# Fitting a minibinder to a Photobacterium PRD domain-containing protein

Our target is a PRD domain-containing protein from Photobacterium: MKERLQLLQEAAVISAESANRCHKISELIETRLKVDTENEQFQMLIIHLARAFDRINNGAPIDHGMDDEMFAEIMMDPIFPQVDILNREIIRIMNVVVPKAENSFFLSNILSLYYSVSEEA

Our starting design is an 80-residue minibinder: EEEDIFEEIEEIRIFYPDDGDDIDRLFRLYSMFQNLFRRLRRKPKSKGSRRLKKIIKEIEEMMRKLREMLMEEVEERLRR

This is the structural model for those sequences.
């Protein structure tokens, strides 16, 4: 994951600060879920978080999150408490105020990753 | 039940990007299809519907396509 974040930074797809924070986030997720760094949903999640950090840090977060029905489905999932805990740890590492619209995609992506990993086991 | 699924797919398709370098829009679309894929696969047991199984495969293919488009855009930026 570190090498991918470095390439994205070199390509100017993400900032250096985003690369540093998302490297720490990737280590947290890898440890928590024991996910393979080559897992495609994991890679997509990390890049999404890295782009989101730059949007938020530049004062231009997205305005439209997942709709209310999708968000409610996420919150009602039996493993949402685990997803919520991990999400809060991720946001702590990002060290920015994450608006609801951005956070709705984080929660959805994390939930999907949990199920992707459990099906591999 | 199937009508609700088709409505959701149509709403997602409206946001499908044709052109441009808006990587963030591609991530949003990927996330929306990923959410729908997860929900449909976790529905029961044997829905049994051939049509539903076909829809799930189409969503999975759309996710693959979006991932490929994102990776191509990243590679293009590296070449600069």
């Amino acid at each position: 994951m570190k090498e991918r974040l470095q390439l994205l930074q070199e390509a100017a797809v993400i900032s250096a600060e985003s690369a540093n924070r998302c490297h720490k986030i990737s280590e947290l997720i890898e440890t928590r879920l024991k996910v393979d760094t080559e897992n495609e949903q994991f890679q997509m999640l990390i890049i999404h978080l890295a782009r989101a950090f730059d949007r938020i840090n530049n004062g231009a977060p997205i305005d439209h999150g997942m709709d209310d029905e999708m968000f409610a489905e996420i919150m009602m999932d039996p493993i949402f408490p685990q997803v919520d805990i991990l999400n809060r740890e991720i946001i702590r590492i990002m060290n920015v105020v994450v608006p609801k619209a951005e956070n709705s995609f984080f929660l959805s992506n994390i939930l999907s990753l949990y199920y992707s990993v459990s099906e591999e086991a | 039940e199937e009508e609700d699924i088709f409505e959701e797919i149509e709403e997602i398709r409206i946001f499908y990007p044709d052109d441009g370098d808006d990587i963030d829009r591609l991530f949003r679309l990927y996330s929306m299809f990923q959410n729908l894929f997860r929900r449909l696969r976790r529905k029961p047991k044997s829905k049994g519907s051939r049509r539903l199984k076909k829809i799930i495969k189409e969503i999975e293919e759309m996710m693959r396509k979006l991932r490929e488009m994102l990776m191509e855009e990243v590679e293009e930026r590296l070449r600069r």

The site is mostly helical. The target offers nonpolar surface at Met44, Ile47 and Phe105, positive charges at Arg51 and Arg55, and negative charges at Glu40, Glu73 and Asp77. The binder meets it mainly with its second and third helices.

Every structure and outcome here is computed rather than measured, with changes in binding reflecting how a structure prediction model rates each interface. Each variant is built on the running best and compared with it.

## Around the binder's three helices

Would p.Arg77Asp make the binder hold the target more firmly? No, the predicted hold is far weaker. Binder Arg77, on the third helix, rests against target Val13 and lies near target Arg51, a like charge. Aspartate might seem a natural partner for Arg51, yet the variant cannot be placed with confidence. Perhaps the long side chain's packing matters more than the repulsion.

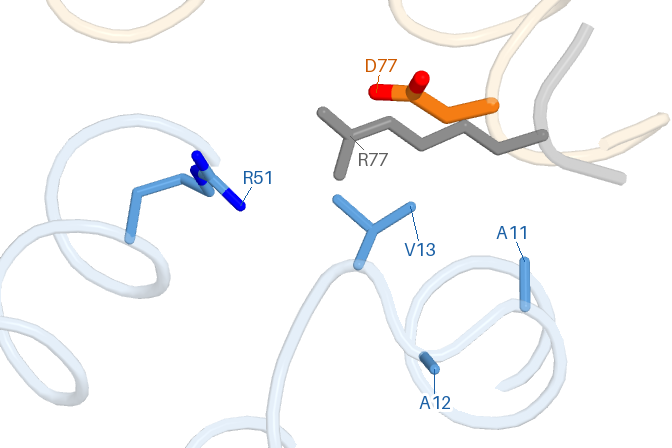
The p.Arg77Asp swap, with the old side chain gray, the new one orange, and target residues including Val13 and Arg51 blue. Dashes in these pictures mark polar contacts in a single prediction; a bond that most other predictions lack is treated as absent in the text.

We need a binder at least as good as the running best. Does p.Arg28Lys clear that bar? No, it is predicted to fall short. At this second-helix position, both side chains are positive and both lean on target Phe105. The contacts do not explain the loss, though arginine's flat tip may suit an aromatic ring better.

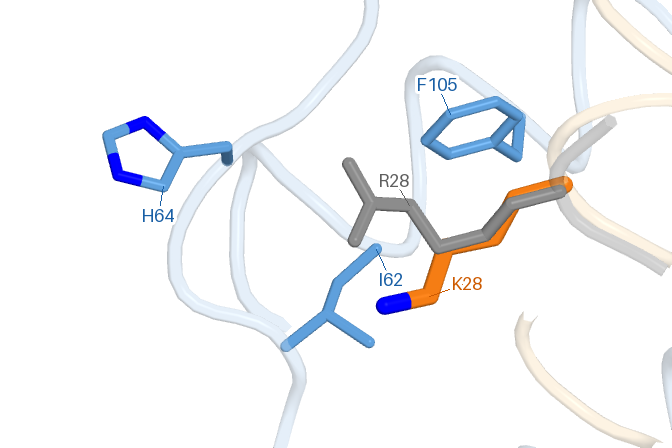
The p.Arg28Lys swap beside target Ile62, His64 and Phe105.

Does p.Glu8Leu damage the interface? No, predicted binding holds. Binder Glu8, on the first helix, lies against target Met70, which leucine only grazes. A greasier side chain presumably earns little when it buries so little surface.

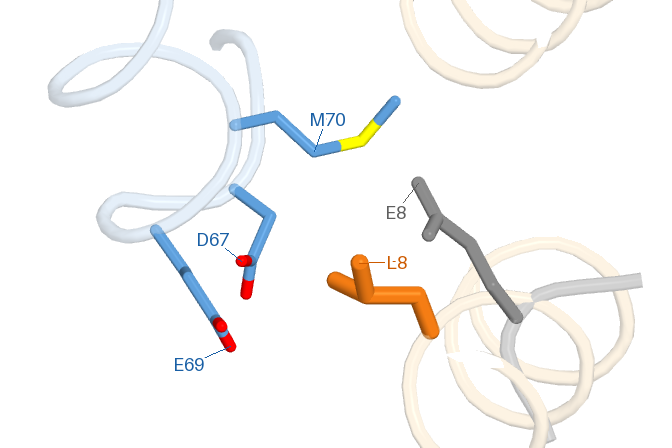
The p.Glu8Leu swap near target Asp67, Glu69 and Met70.

Can p.Leu78Ile be regarded as beneficial? No, it is inconsequential in the prediction. Near the end of the binder's third helix, leucine touches target Ala11, whereas isoleucine meets target Leu7 and Leu8. This looks like an even trade of nonpolar contacts.

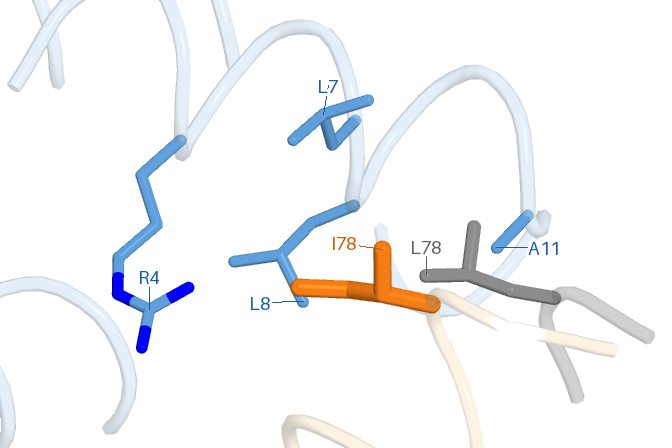
The p.Leu78Ile swap with target Leu7, Leu8 and Ala11.

With p.Asp24Ser, would the binder grip more firmly? No, far less firmly, as modelled. Binder Asp24, on the second helix, forms salt bridges with target Arg51 and Arg55. Serine is short and neutral, and no reliable bound arrangement emerges with it. We can infer that this charge pairing helps anchor the helix.

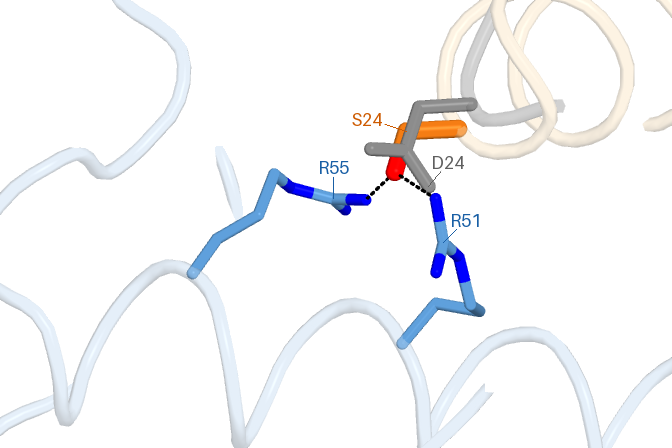
The p.Asp24Ser swap facing target Arg51 and Arg55.

## Binder arginines and the target's acidic residues

Does p.Arg67Tyr measure up to the running best, still our starting design? Yes, and it is predicted to surpass it by a wide margin. Binder Arg67, on the third helix, covers target Glu40 and Met44 and forms a salt bridge with the former. Tyrosine gives up the bridge but keeps the packing, and it hydrogen-bonds to target Arg4 and Gln43.

Elsewhere, binder Tyr30 gains a hydrogen bond to target Glu40, and binder Ile23 reaches target Val13. A rigid ring with a polar tip plausibly suits this mix of greasy and polar neighbors. We carry the swap forward.

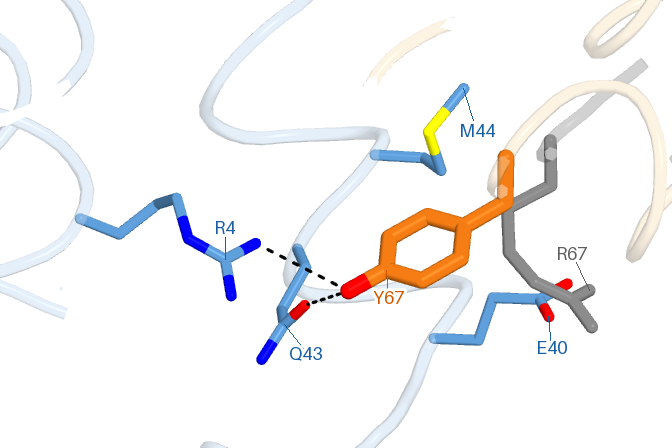
The p.Arg67Tyr swap among target Arg4, Glu40, Gln43 and Met44.

Can you tell whether p.Arg38Ile harms the interface? Yes, predicted binding suffers badly. Binder Arg38, on the second helix, lies across target Leu111, Ser112 and Tyr115 and hydrogen-bonds to that serine. Isoleucine touches the same residues but cannot make the bond, and binder Tyr30 also loses hold of target Glu40. Either loss may contribute.

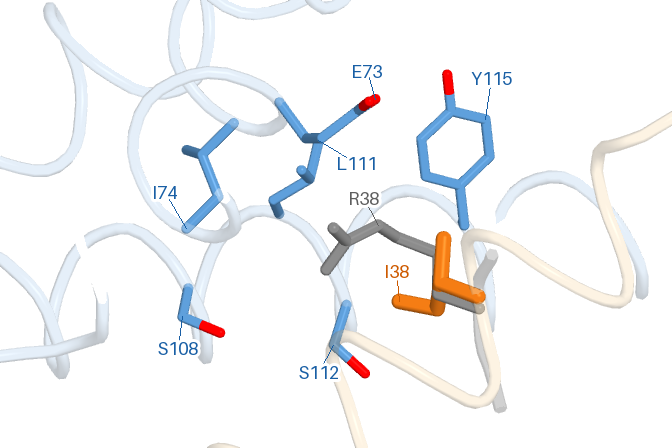
The p.Arg38Ile swap beside target Leu111, Ser112 and Tyr115.

Does p.Arg41Lys help engage the target? No, it makes no real computed difference. In the running best, binder Arg41 has no consistent partner, while lysine forms a salt bridge with target Glu119. A charge pair at the rim may be worth little because water competes for both partners. We keep arginine.

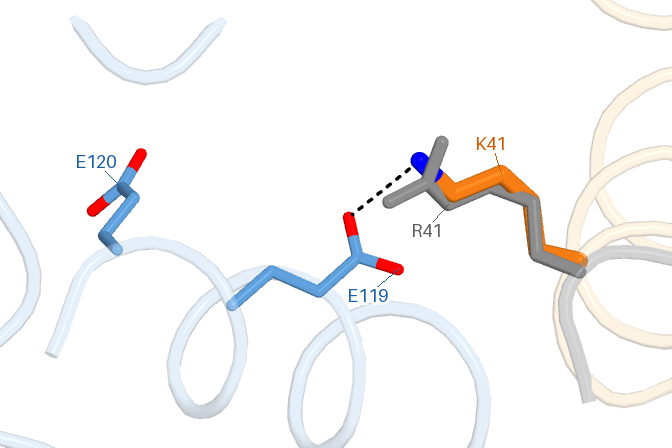
The p.Arg41Lys swap near target Glu119 and Glu120.

## The target's Met44 patch and amino-terminal helix

Would p.Tyr30Glu tighten the hold? No, the expected hold is far looser. Binder Tyr30, on the second helix, sits against target Glu40 and Met44 and hydrogen-bonds to that glutamate. The variant has no convincing placement on the target. It probably suffers both from losing the ring and from bringing two acids together.

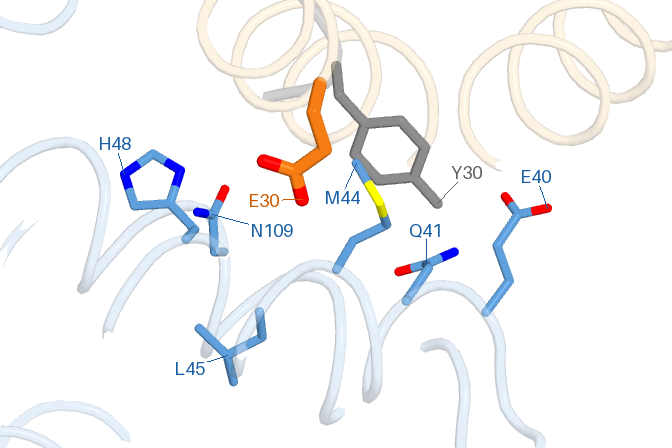
The p.Tyr30Glu variant laid onto the earlier design's pose, near target Glu40, Gln41 and Met44.

Is p.Tyr67Leu at least as good as the running best? No, it falls far short in the prediction. Leucine still covers target Glu40 and Met44, but the hydrogen bonds to target Arg4 and Gln43 disappear, as does the one from binder Tyr30 to target Glu40. Nonpolar packing alone seems insufficient at binder position 67.

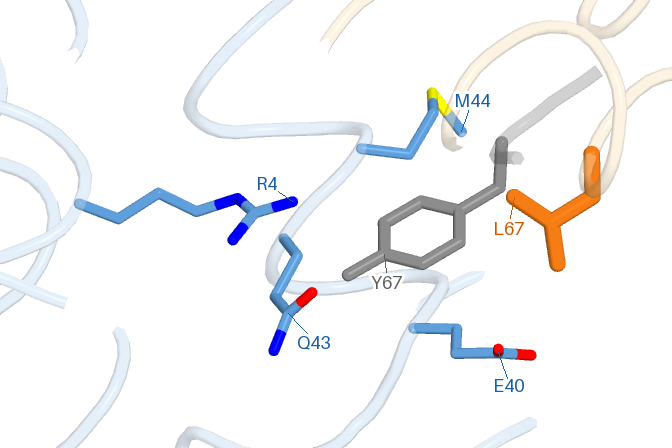
The p.Tyr67Leu swap among target Arg4, Glu40, Gln43 and Met44.

Does the interface suffer from p.Tyr30Val? Yes, modelled binding suffers greatly. Valine retains contact with target Met44 but loses both the packing and the hydrogen bond at target Glu40. No charge is introduced this time, which suggests that the tyrosine's reach and hydroxyl matter in themselves.

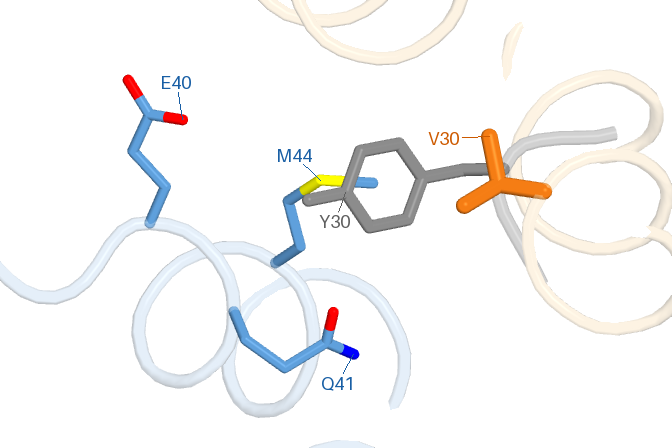
The p.Tyr30Val swap with target Glu40, Gln41 and Met44.

Can we count p.Leu78Val as beneficial? No, it is predicted to be detrimental. Binder Leu78 now touches target Leu7, Glu10 and Ala11, and the shorter valine misses Glu10. Binder Tyr67 also loses its bond to target Arg4. Since isoleucine is tolerated in the starting design, size looks a likelier cause than branching.

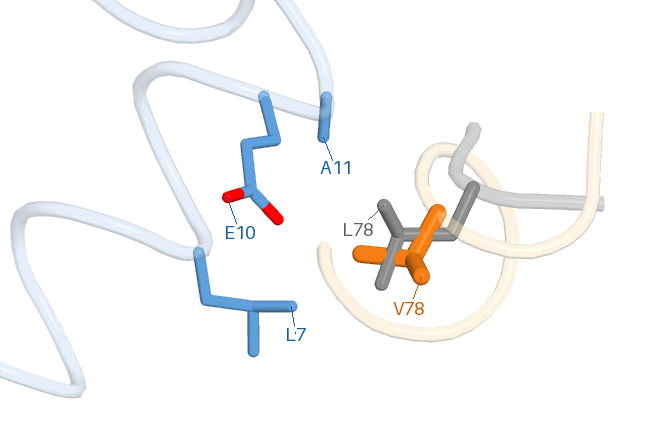
The p.Leu78Val swap beside target Leu7, Glu10 and Ala11.

Would the binder cling more firmly with p.Tyr30Gln? No, far less firmly, by the prediction. Glutamine could in principle donate a hydrogen bond to target Glu40 as tyrosine does, yet no trustworthy complex emerges. Polarity alone apparently cannot replace a ring that spans target Glu40 and Met44.

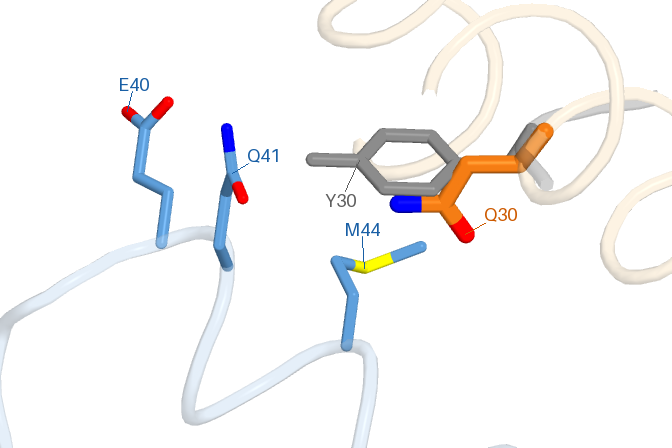
The p.Tyr30Gln swap facing target Glu40, Gln41 and Met44.

Does p.Met63Asn reach the standard of the running best? No, its computed binding falls far below it. Binder Met63, on the third helix, rests on target Gln41. Asparagine instead touches and hydrogen-bonds to target Glu40, while binder Tyr30 loses both its contacts with that residue. The new bond may come at the expense of a better arrangement.

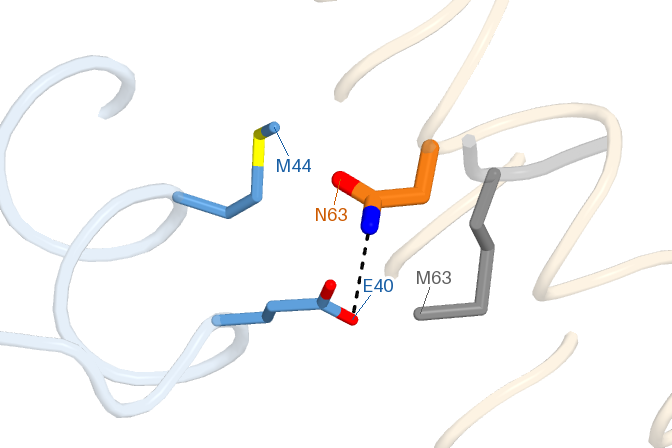
The p.Met63Asn swap near target Glu40 and Met44, with the old binder laid onto the new pose.

## The center, around target His48 and Asn109

Would you expect p.Ser31Asp to damage the interface? Yes, binding is predicted to suffer. Binder Ser31, on the second helix, tucks against target Phe105 and hydrogen-bonds to target Asn109. Aspartate keeps the first contact and loses the second. A charge is probably harder to accommodate here than a small hydroxyl.

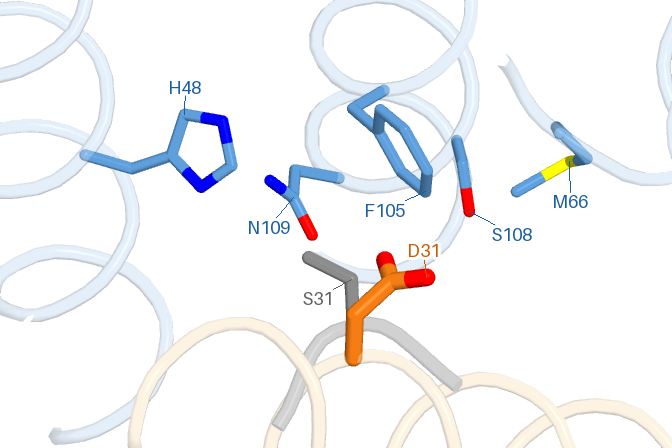
The p.Ser31Asp swap among target His48, Phe105 and Asn109.

Is p.Phe27Tyr good for engaging the target? No, it is strongly detrimental in the model. Binder Phe27, on the second helix, nestles against target Met44, Ile47 and His48. Tyrosine gains a hydrogen bond to target Asn109 but leaves Ile47. Making room for the hydroxyl may pull the ring away from more valuable nonpolar packing.

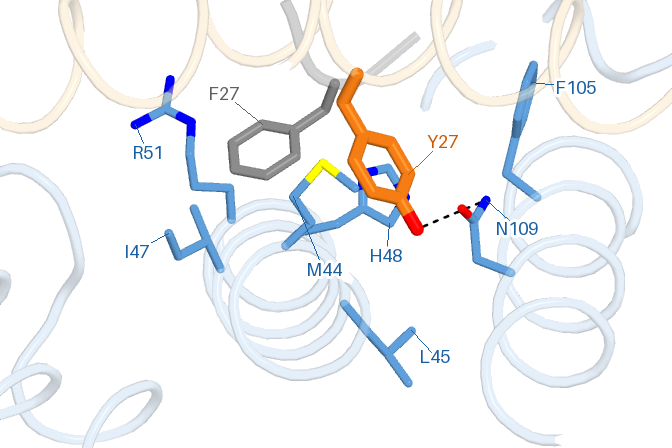
The p.Phe27Tyr swap with target Met44, Ile47, His48 and Asn109.

Would p.Phe27Leu give a firmer hold? Yes, the predicted hold is firmer. Leucine keeps the contacts with target Met44, Ile47 and His48 and adds target Arg51. Further along the helix, binder Asn35 gains a hydrogen bond to target Ser108, and binder Arg38 gains one to that serine's backbone. The smaller side chain may let the helix settle more snugly. This variant becomes the running best.

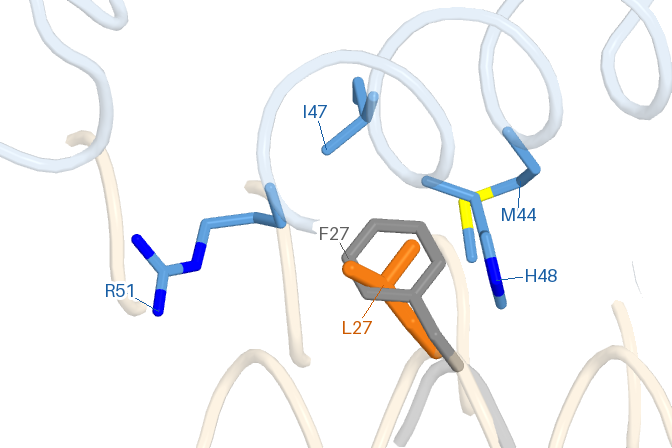
The p.Phe27Leu swap among target Met44, Ile47, His48 and Arg51.

## The flanks, at target Ala11 and Tyr115

Does p.Leu78Lys clear the bar that now stands? Yes, it matches the running best in predicted binding. Binder Leu78 touches target Glu10 and Ala11, while lysine lays its long stem against target Leu7 and Ala11 and forms a salt bridge with Glu10. That stem seems to stand in for leucine, but with no clear gain, leucine stays.

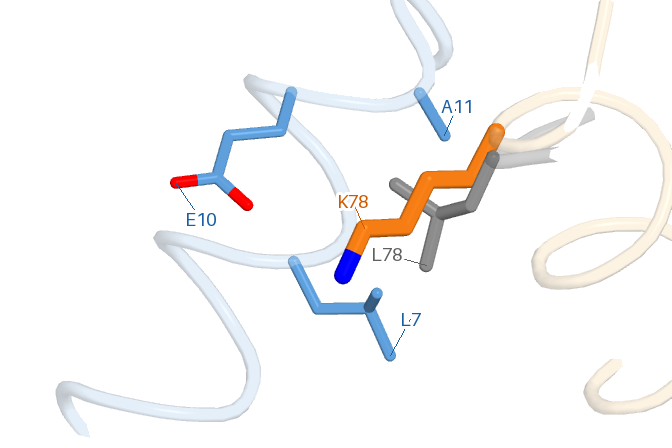
The p.Leu78Lys swap beside target Leu7, Glu10 and Ala11.

With binder Leu27 in place, does p.Arg38Ile damage the interface? Yes, predicted binding suffers, though the drop is smaller than before. Isoleucine still meets target Leu111, Ser112 and Tyr115, but it forfeits arginine's salt bridge to target Glu73 and its hydrogen bonds to target Ser112 and the Ser108 backbone. In both backgrounds, the polar tip appears to be what is missed.

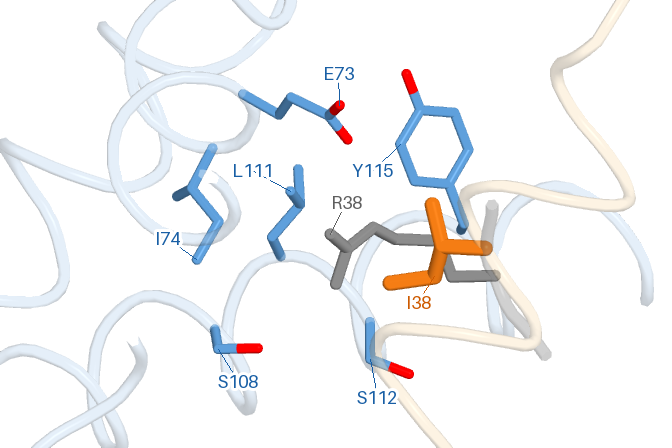
The p.Arg38Ile swap with target Glu73, Ser108, Leu111, Ser112 and Tyr115.

## The whole interface

The best design overall is p.Phe27Leu+p.Arg67Tyr. Its interface is modelled with confidence, and it is predicted to bind far better than the starting design.

Its sequence is: EEEDIFEEIEEIRIFYPDDGDDIDRLLRLYSMFQNLFRRLRRKPKSKGSRRLKKIIKEIEEMMRKLYEMLMEEVEERLRR

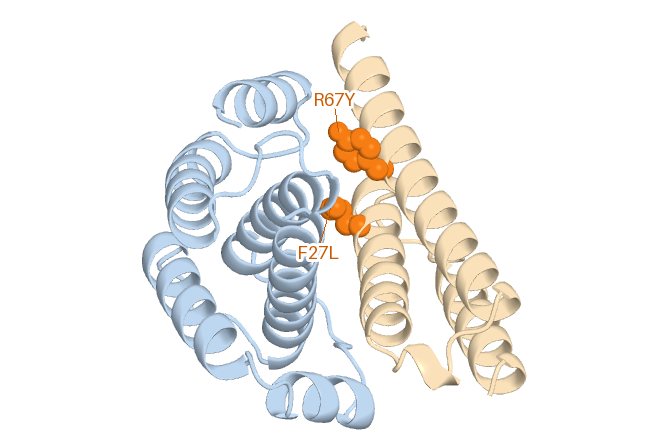
The final complex, with the target pale blue, the binder pale orange, and the side chains of p.Phe27Leu+p.Arg67Tyr as orange spheres.

So what does this target want from a binder? Around target Met44, the predictions favor a compact nonpolar residue at binder position 27, with leucine ahead of phenylalanine, and tyrosines at binder positions 30 and 67. Those rings supply packing while the tyrosines hydrogen-bond to target Glu40, Arg4 and Gln43. Nearby, binder Met63 fares much better than asparagine.

Along the binder's second helix, the predictions favor Asp24 facing the target's Arg51 and Arg55, Arg28 and a small neutral Ser31 against target Phe105, and Arg38 for packing combined with polar bonds. On its third helix, Arg77 is preferred to aspartate despite the positive charge nearby. Binder positions 8, 41 and 78 look more forgiving, although 78 seems to need more bulk than valine.

The predictions weigh against acids at binder positions 30, 31 and 77, tyrosine at 27, and purely aliphatic replacements at 30, 38 and 67. They also caution against trusting a new hydrogen bond or salt bridge by itself: the swaps they favor keep the existing packing and bring neighboring binder residues into contact as well.